# Changing a minibinder against a Bacteroidota sorting-domain protein

The target is a secretion system C-terminal sorting domain-containing protein from unclassified Bacteroidota, possibly just one domain of it. All structures and binding effects described here are computed, not measured.

Target sequence: MHVFPNPASIAITINLQQHIPPQNTTLSIFSITGQLLLQQPLTNTKTEINISQLAKGIYILKLNSDDKVAVGRFVKE

Starting binder: SALERLRAKTIRALDVLTDKKPEEVRRKTFERVMAELEVVRDDLVAGATPAQRALVDSLVNGFRATMRGILEEVEAGNVEVLHIN

Predicted complex (target, then binder):
Amino acid sequence: MHVFPNPASIAITINLQQHIPPQNTTLSIFSITGQLLLQQPLTNTKTEINISQLAKGIYILKLNSDDKVAVGRFVKE
Amino acid sequence: SALERLRAKTIRALDVLTDKKPEEVRRKTFERVMAELEVVRDDLVAGATPAQRALVDSLVNGFRATMRGILEEVEAGNVEVLHIN
Repeated sequence: MHVFPNPASIAITINLQQHIPPQNTTLSIFSITGQLLLQQPLTNTKTEINISQLAKGIYILKLNSDDKVAVGRFVKE
Repeated sequence: SALERLRAKTIRALDVLTDKKPEEVRRKTFERVMAELEVVRDDLVAGATPAQRALVDSLVNGFRATMRGILEEVEAGNVEVLHIN
């Protein structure tokens, strides 16, 4: 899984590359203090998320499915 | 600056959770990075006002709780930690 750009200003792109997400795959964005800021299903191998309204800072990305968790971070500028 | 060091340690802690390492190595490294973050926090608040200290402590405490929650989820089994770049 690749997340770009990082740092980002307007949007981030989540690329699962050759992976088709399972039907119950969820993307979450948290603040570094654990506040849930965005949550949506992932149904495509490439997804663009608008982050223009997020404050500058460090954010946690979490991808959950039945048997997998992916965790990452990005910097909003 | 102390703020830049704190930001760097925060990023380091997140990167440790996404690193492909044996579970014991990852936990040990995470605890070491969190201990280093506490030292940077102490340096940052040493000359701060009470209000500034309270804000920084709240952020660090919230971050620690969030990171431990993620680590526990990873360690509960059936969970792969994937690198995000």

The 85-residue binder sets helix 1 against the target's strand residues Ile58, Ile60, Val71 and Arg73. Helix 3 meets the target loop from Ile32 to Gly34, and a C-terminal strand lies along target Val69 to Gly72. All changes are in the binder, and each mutant is compared with the parent sequence, the best design so far.

## 1. p.Glu73Ala/p.Val81Ala

Binder Glu73, in helix 3, forms a salt bridge with target Lys62, while strand residue Val81 grazes target Val69. When introduced into this binder, the pair is predicted to impair binding, and it is dropped. No reliable pose emerges, and neither shortened side chain can be blamed individually.

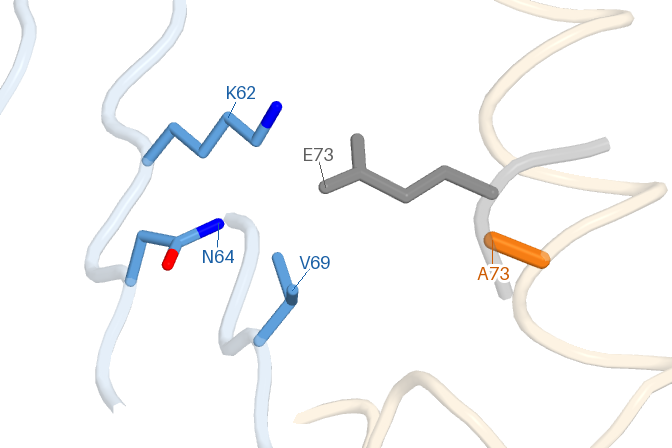
p.Glu73Ala near target Lys62, Asn64 and Val69, with the old side chain gray, the new one orange and target residues blue. Only one of the repeated predictions is pictured each time, with dashes for its possible hydrogen bonds; the text follows the consensus of the predictions, so the two can differ.

## 2. p.Leu14Lys/p.Phe63Lys

Leu14 in helix 1 packs against target Ile60 and Arg73, and Phe63 in helix 3 against target Ile32. Should these changes be adopted, the target is expected to be held far more weakly, so the parent sequence stays. The pose is uncertain, plausibly because charges now occupy hydrophobic contacts.

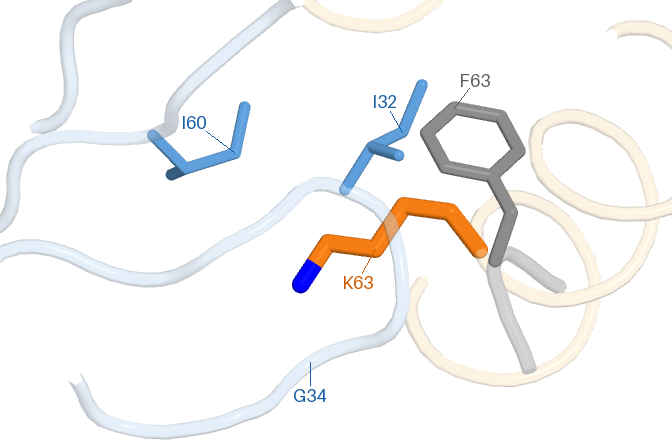
p.Phe63Lys near target Ile32, Gly34 and Ile60.

## 3. p.Asp15Arg/p.Ile84Met

Asp15 in helix 1 pairs with target Arg73, and strand residue Ile84 rests on target Met1, Val71 and Gly72. The combination is predicted to be unfavorable for binding and is discarded. No dependable pose results. Arginine facing arginine could repel, though methionine may also contribute.

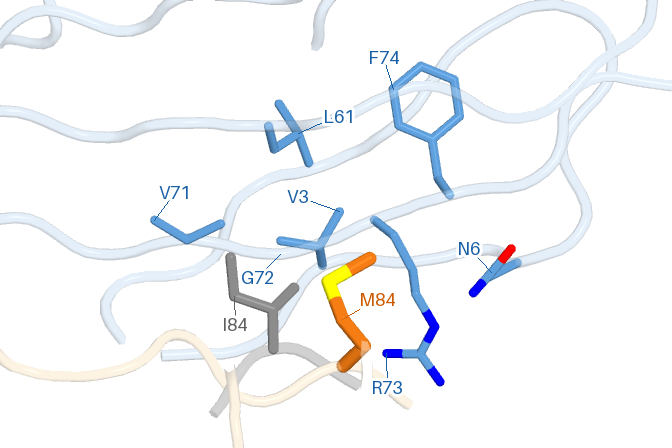
p.Ile84Met among target Val3, Val71, Gly72 and Arg73.

## 4. p.Asp15Val/p.Ile84Phe

These changes replace the same partners of target Arg73 and of target Met1, Val71 and Gly72. In a word, the prediction is worse, and the mutant is dropped. Its placement is unresolved. Valine cannot form a salt bridge and phenylalanine may be too bulky, but their effects are not separated.

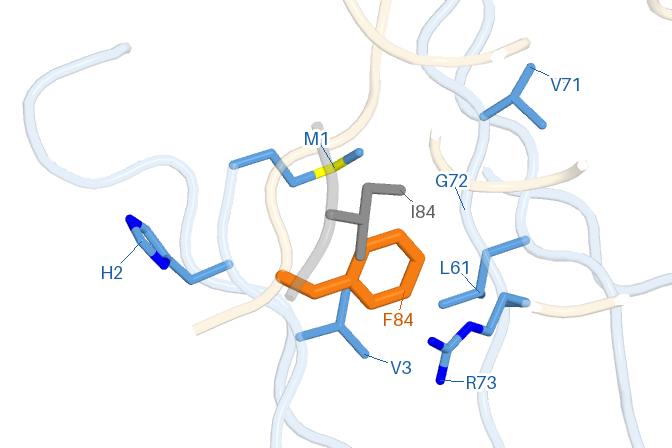
p.Ile84Phe laid onto the earlier design's pose, near target Met1, Val3, Val71 and Gly72.

## 5. p.Asp15Glu

This change lengthens the acid paired with target Arg73 by one methylene. Binding-wise, the mutant is predicted to be impaired, so Asp15 stays. There is no trustworthy pose to inspect, but retaining the charge appears insufficient in this parent sequence.

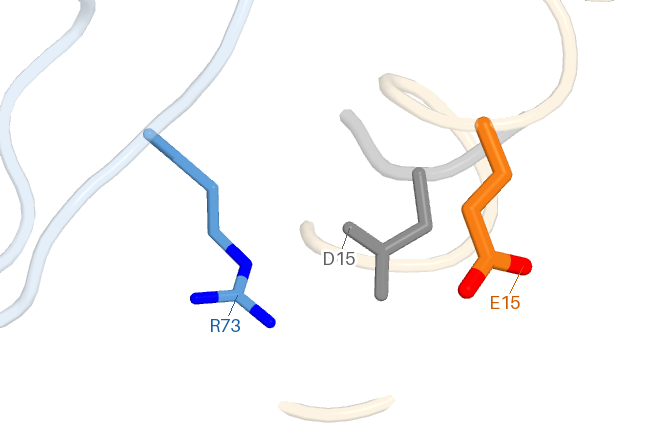
p.Asp15Glu beside target Arg73.

## 6. p.Ile11Lys/p.Glu80Asn

Ile11 in helix 1 contacts target Ile58, while strand residue Glu80 brushes target Lys68, Val69 and Ala70. The computed change in binding is a decrease, and neither change is kept. The binder has no convincing placement. Lysine may suit the hydrophobic Ile58 poorly, although asparagine's share is unknown.

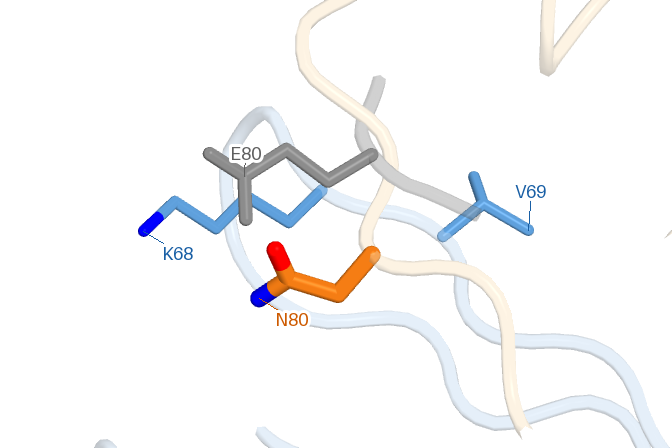
p.Glu80Asn near target Lys68 and Val69.

## 7. p.Glu73Leu

Leucine replaces the binder's salt-bridge partner for target Lys62. Introducing it has essentially no predicted effect on binding, and the parent sequence stands. Leu73 only skims Lys62. Binder Arg7, Thr10 and Val79 gain packing on target Ile58, Ile32 and Val71 respectively, while binder Thr18 leaves Val71. The bridge seems dispensable, perhaps offset by this repacking.

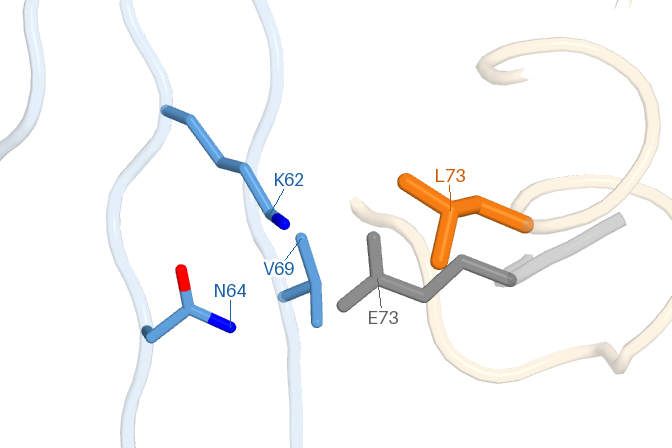
p.Glu73Leu near target Lys62, Asn64 and Val69.

## 8. p.Arg7Asp/p.Phe63His

Arg7 in helix 1 lightly touches target Ile58 and Val75, and Phe63 leans on target Ile32. With both changes, the target is expected to be held more weakly, so they are set aside. The pose is unreliable. Either an acid or a polar ring could be unwelcome beside these hydrophobic residues.

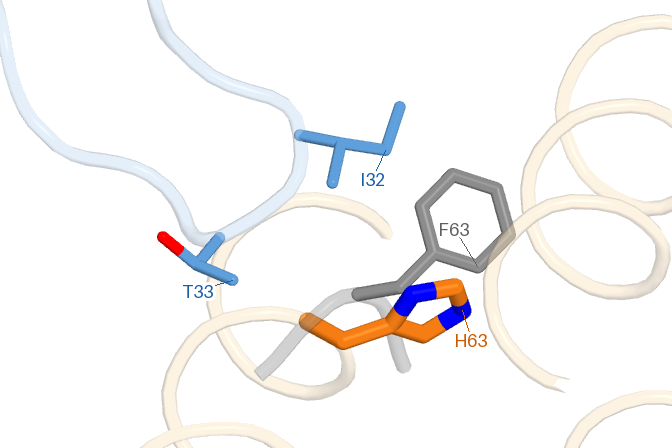
p.Phe63His near target Ile32 and Thr33.

## 9. p.Ile11Leu/p.Phe63Ile

Binder Ile11 and Phe63 sit on target Ile58 and Ile32 respectively. The pair is predicted to be highly favorable for binding and becomes the parent sequence.

Leu11 reaches target Ile58, Arg73 and Val75, while Ile63 keeps the Ile32 contact. Binder Thr10 gains target Ile32, Leu82 gains target Val3, and Glu80 adds a backbone hydrogen bond to target Val71, which binder Ile70 leaves. Reshaping these contacts while keeping them hydrophobic may seat the whole binder better, though credit cannot yet be divided.

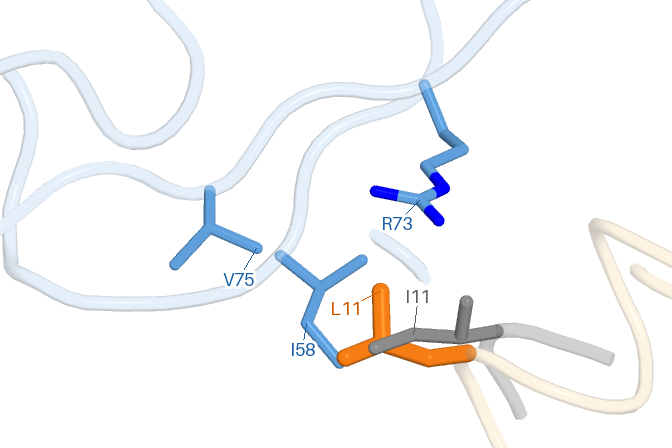
p.Ile11Leu among target Ile58, Arg73 and Val75.

## 10. p.Thr10Lys

Thr10 in helix 1 nestles against target Ile32 and Ile58. Summed up briefly, the prediction is much worse, and threonine stays. No credible pose is found, probably because a long, charged side chain fits badly between the isoleucines.

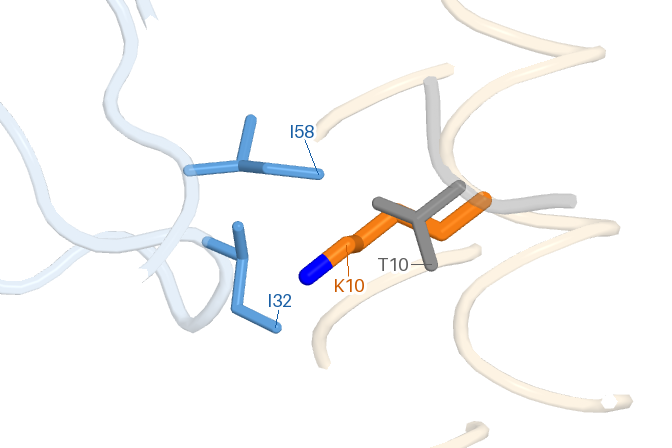
p.Thr10Lys near target Ile32 and Ile58.

## 11. p.Leu11Arg/p.Gly62Ala

Leu11 covers target Ile58, Arg73 and Val75, while Gly62 in helix 3 just reaches target Ile32 and Thr33. Modelled binding is impaired, and the mutant is dropped. Arg11 retains Ile58 but brings its charge close to Arg73, and Ala62 packs on Thr33. Binder Thr10 loses Ile58, and Leu82 loses target Val3. Repulsion is a plausible but unisolated cause.

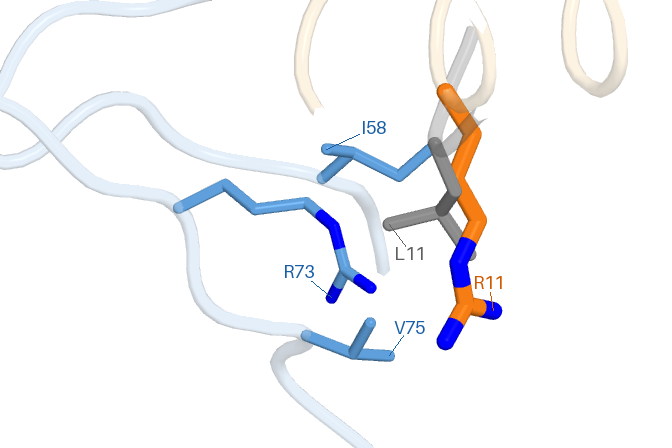
p.Leu11Arg among target Ile58, Arg73 and Val75.

## 12. p.Glu80Gln/p.Leu82Phe

Binder Glu80 forms a salt bridge with target Lys68, touches Ala70 and makes backbone hydrogen bonds to Val69 and Val71. Binder Leu82 also bonds to Val71 and packs against target Met1, Val3, Leu61 and Ala70 through Gly72. The predicted binding change is about none, so the parent sequence remains.

Gln80 keeps only the backbone bonds, and Phe82 only the packing. Binder His83 loses its contacts with target Met1 through Val3. The larger ring may compensate for these losses, but the contacts do not settle this.

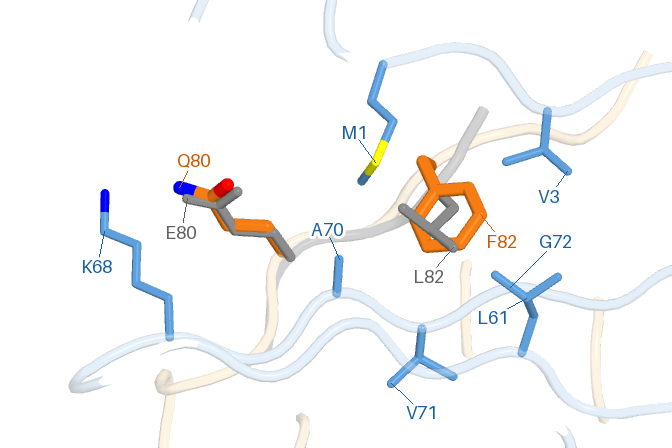
p.Leu82Phe and p.Glu80Gln near target Met1, Val3, Leu61, Lys68 and Val71.

## 13. p.Gly62Ile

Binder Gly62 lies at the edge of target Ile32 and Thr33. Introducing isoleucine is predicted to impair binding severely, and glycine is retained. The pose becomes uncertain. Alanine could still be placed here, so a branched side chain probably crowds the target loop.

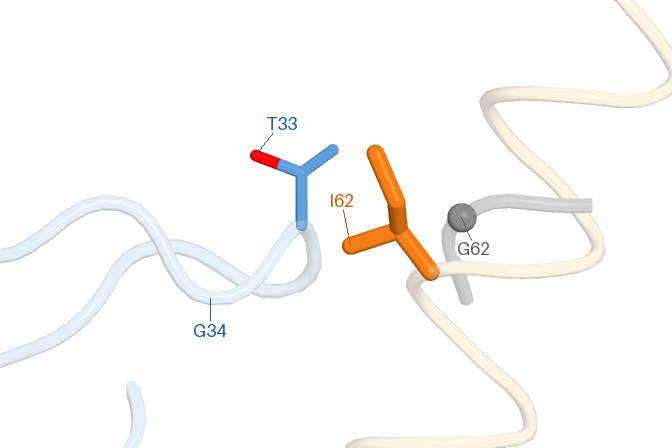
p.Gly62Ile near target Thr33 and Gly34.

## 14. p.Thr29Leu/p.Val79Thr

Thr29 in helix 2 has no consistent target contact, and strand residue Val79 rests on target Val71. With these changes, the target is expected to be held more tightly, and both enter the parent sequence.

Leu29 likewise makes no lasting contact, and Thr79 shifts to target Val69. Binder Leu82 and His83 lose packing on target Val3 and His2 respectively. These contacts do not explain the gain, though leucine might stabilize the binder's helix.

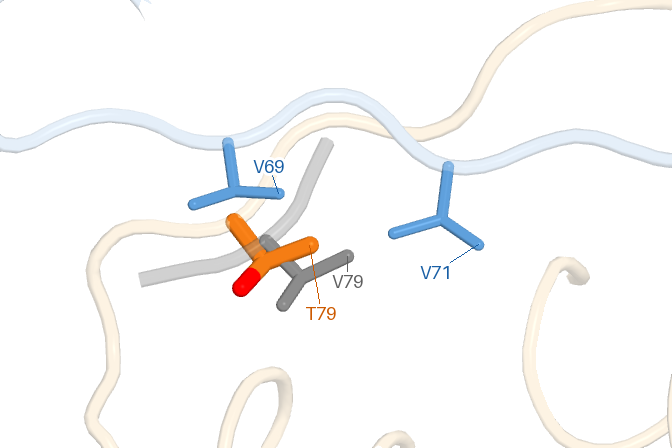
p.Val79Thr near target Val69 and Val71.

## 15. p.Asp15Glu

Binder Asp15 still forms its salt bridge with target Arg73, now in a different parent sequence. The change is predicted to be favorable for binding and is carried forward.

Glu15 packs against Arg73, while binder Asp19 takes over the salt bridge. Binder Thr18 gains a hydrogen bond to Arg73 and packing on target Gly72, although Leu11 loses Arg73. Since the same change fared worse in mutant 5, its benefit probably depends on the intervening changes allowing this network.

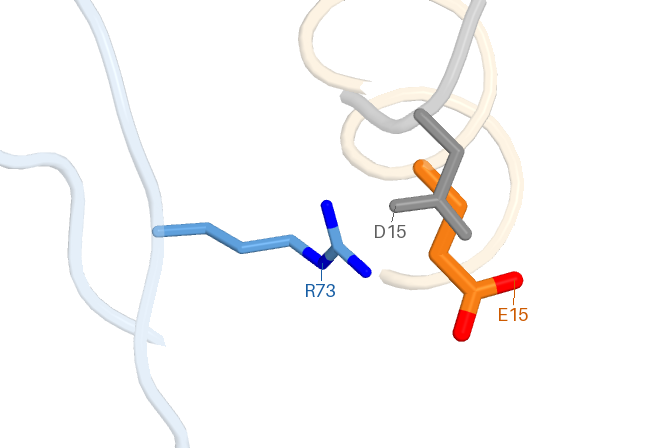
p.Asp15Glu beside target Arg73.

## 16. p.Leu11Ile

Binder Leu11 spans target Ile58 and Val75, and this change restores the starting residue. The short verdict on predicted binding is far worse, so leucine stays. Ile11 touches only Ile58. Leucine branches farther from the backbone, which likely lets it reach Val75. This single change supports a real role for Leu11 in mutant 9.

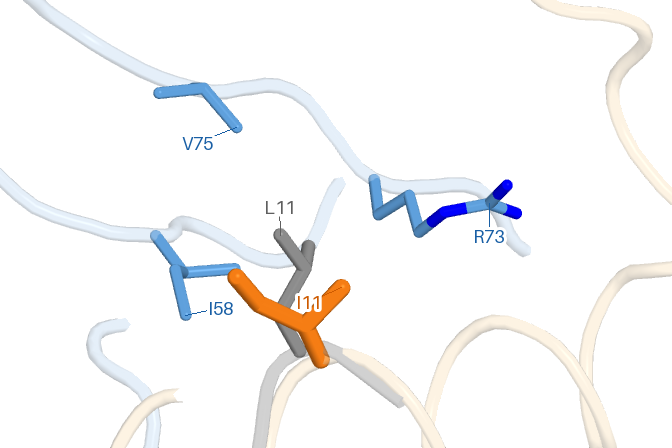
p.Leu11Ile among target Ile58, Arg73 and Val75.

## 17. p.Asp19Gln

Asp19, in the loop after helix 1, pairs with target Arg73. In terms of modelled binding, the mutant is impaired and is not kept. Gln19 has no stable target contact, and binder Leu82 loses target Leu61. The negative charge appears to matter here.

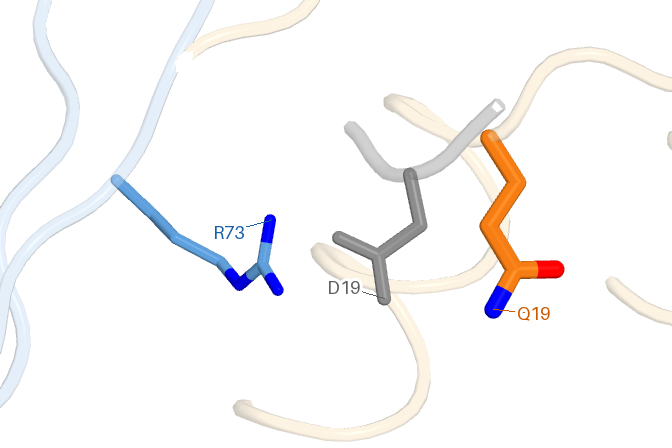
p.Asp19Gln near target Arg73.

## 18. p.Arg7Glu/p.Glu15Asp

Binder Arg7 grazes target Ile58 and Val75, and Glu15 lies against target Arg73. The computed change in binding is a large decrease, leaving the parent sequence in place.

Glu7 packs on Ile58. Asp15 restores its salt bridge with Arg73, which binder Leu11 also touches again, but binder Thr18 loses target Val71, Gly72 and Arg73. Losing this network fits mutant 15 in reverse, although the acid at position 7 may contribute.

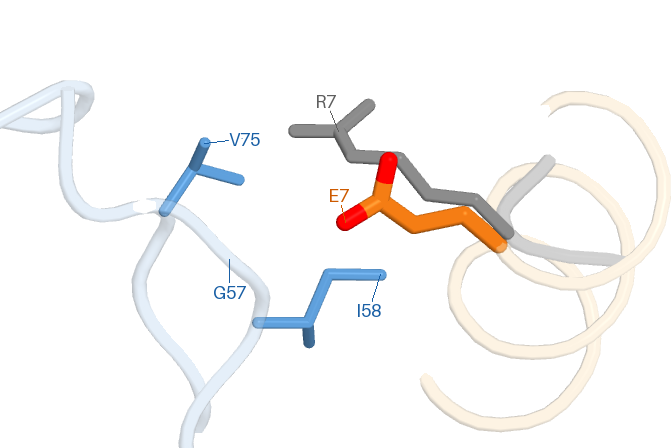
p.Arg7Glu near target Gly57, Ile58 and Val75.

## The resulting design

The best design is mutant 15, carrying p.Ile11Leu/p.Asp15Glu/p.Thr29Leu/p.Phe63Ile/p.Val79Thr. It is predicted to bind far better than the start, with a confidently modelled interface.

Final binder: SALERLRAKTLRALEVLTDKKPEEVRRKLFERVMAELEVVRDDLVAGATPAQRALVDSLVNGIRATMRGILEEVEAGNTEVLHIN

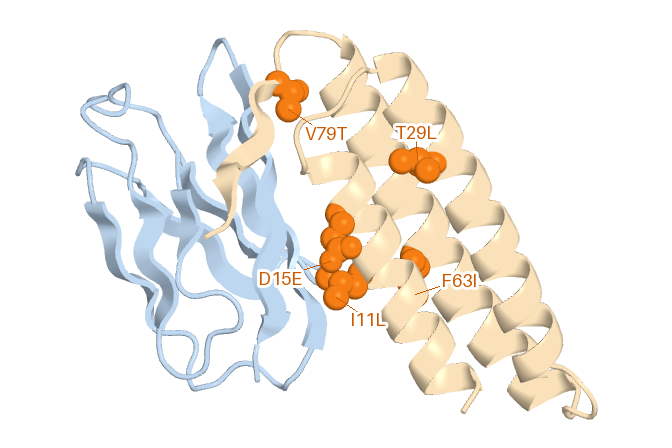
The final complex, with the target pale blue, the binder pale orange and side chains that differ from the start as orange spheres.

## What this target wants

The predictions favor well-fitted, uncharged side chains over target Ile32, Ile58, Ile60 and Val75: binder Thr10, Leu14, Ile63 and especially Leu11, where even isoleucine falls well short. Gly62 leaves room for the target loop, whose backbone hydrogen-bonds to binder Thr66.

Around target Arg73, they favor an acid at binder position 19 and a hydrogen bond from Thr18, with Glu15 preferred only in the later background. The binder's C-terminal segment pairs backbones with target Met1, Val3, Val69 and Val71 and supplies hydrophobic packing through Leu82 and Ile84. The salt bridges to target Lys62 and Lys68 look less important.

The predictions argue against lysine at binder position 10 and bulk at 62. Less certainly, because they were tested in pairs, they also disfavor positive charges at 11, 14, 15 and 63 and acids at 7.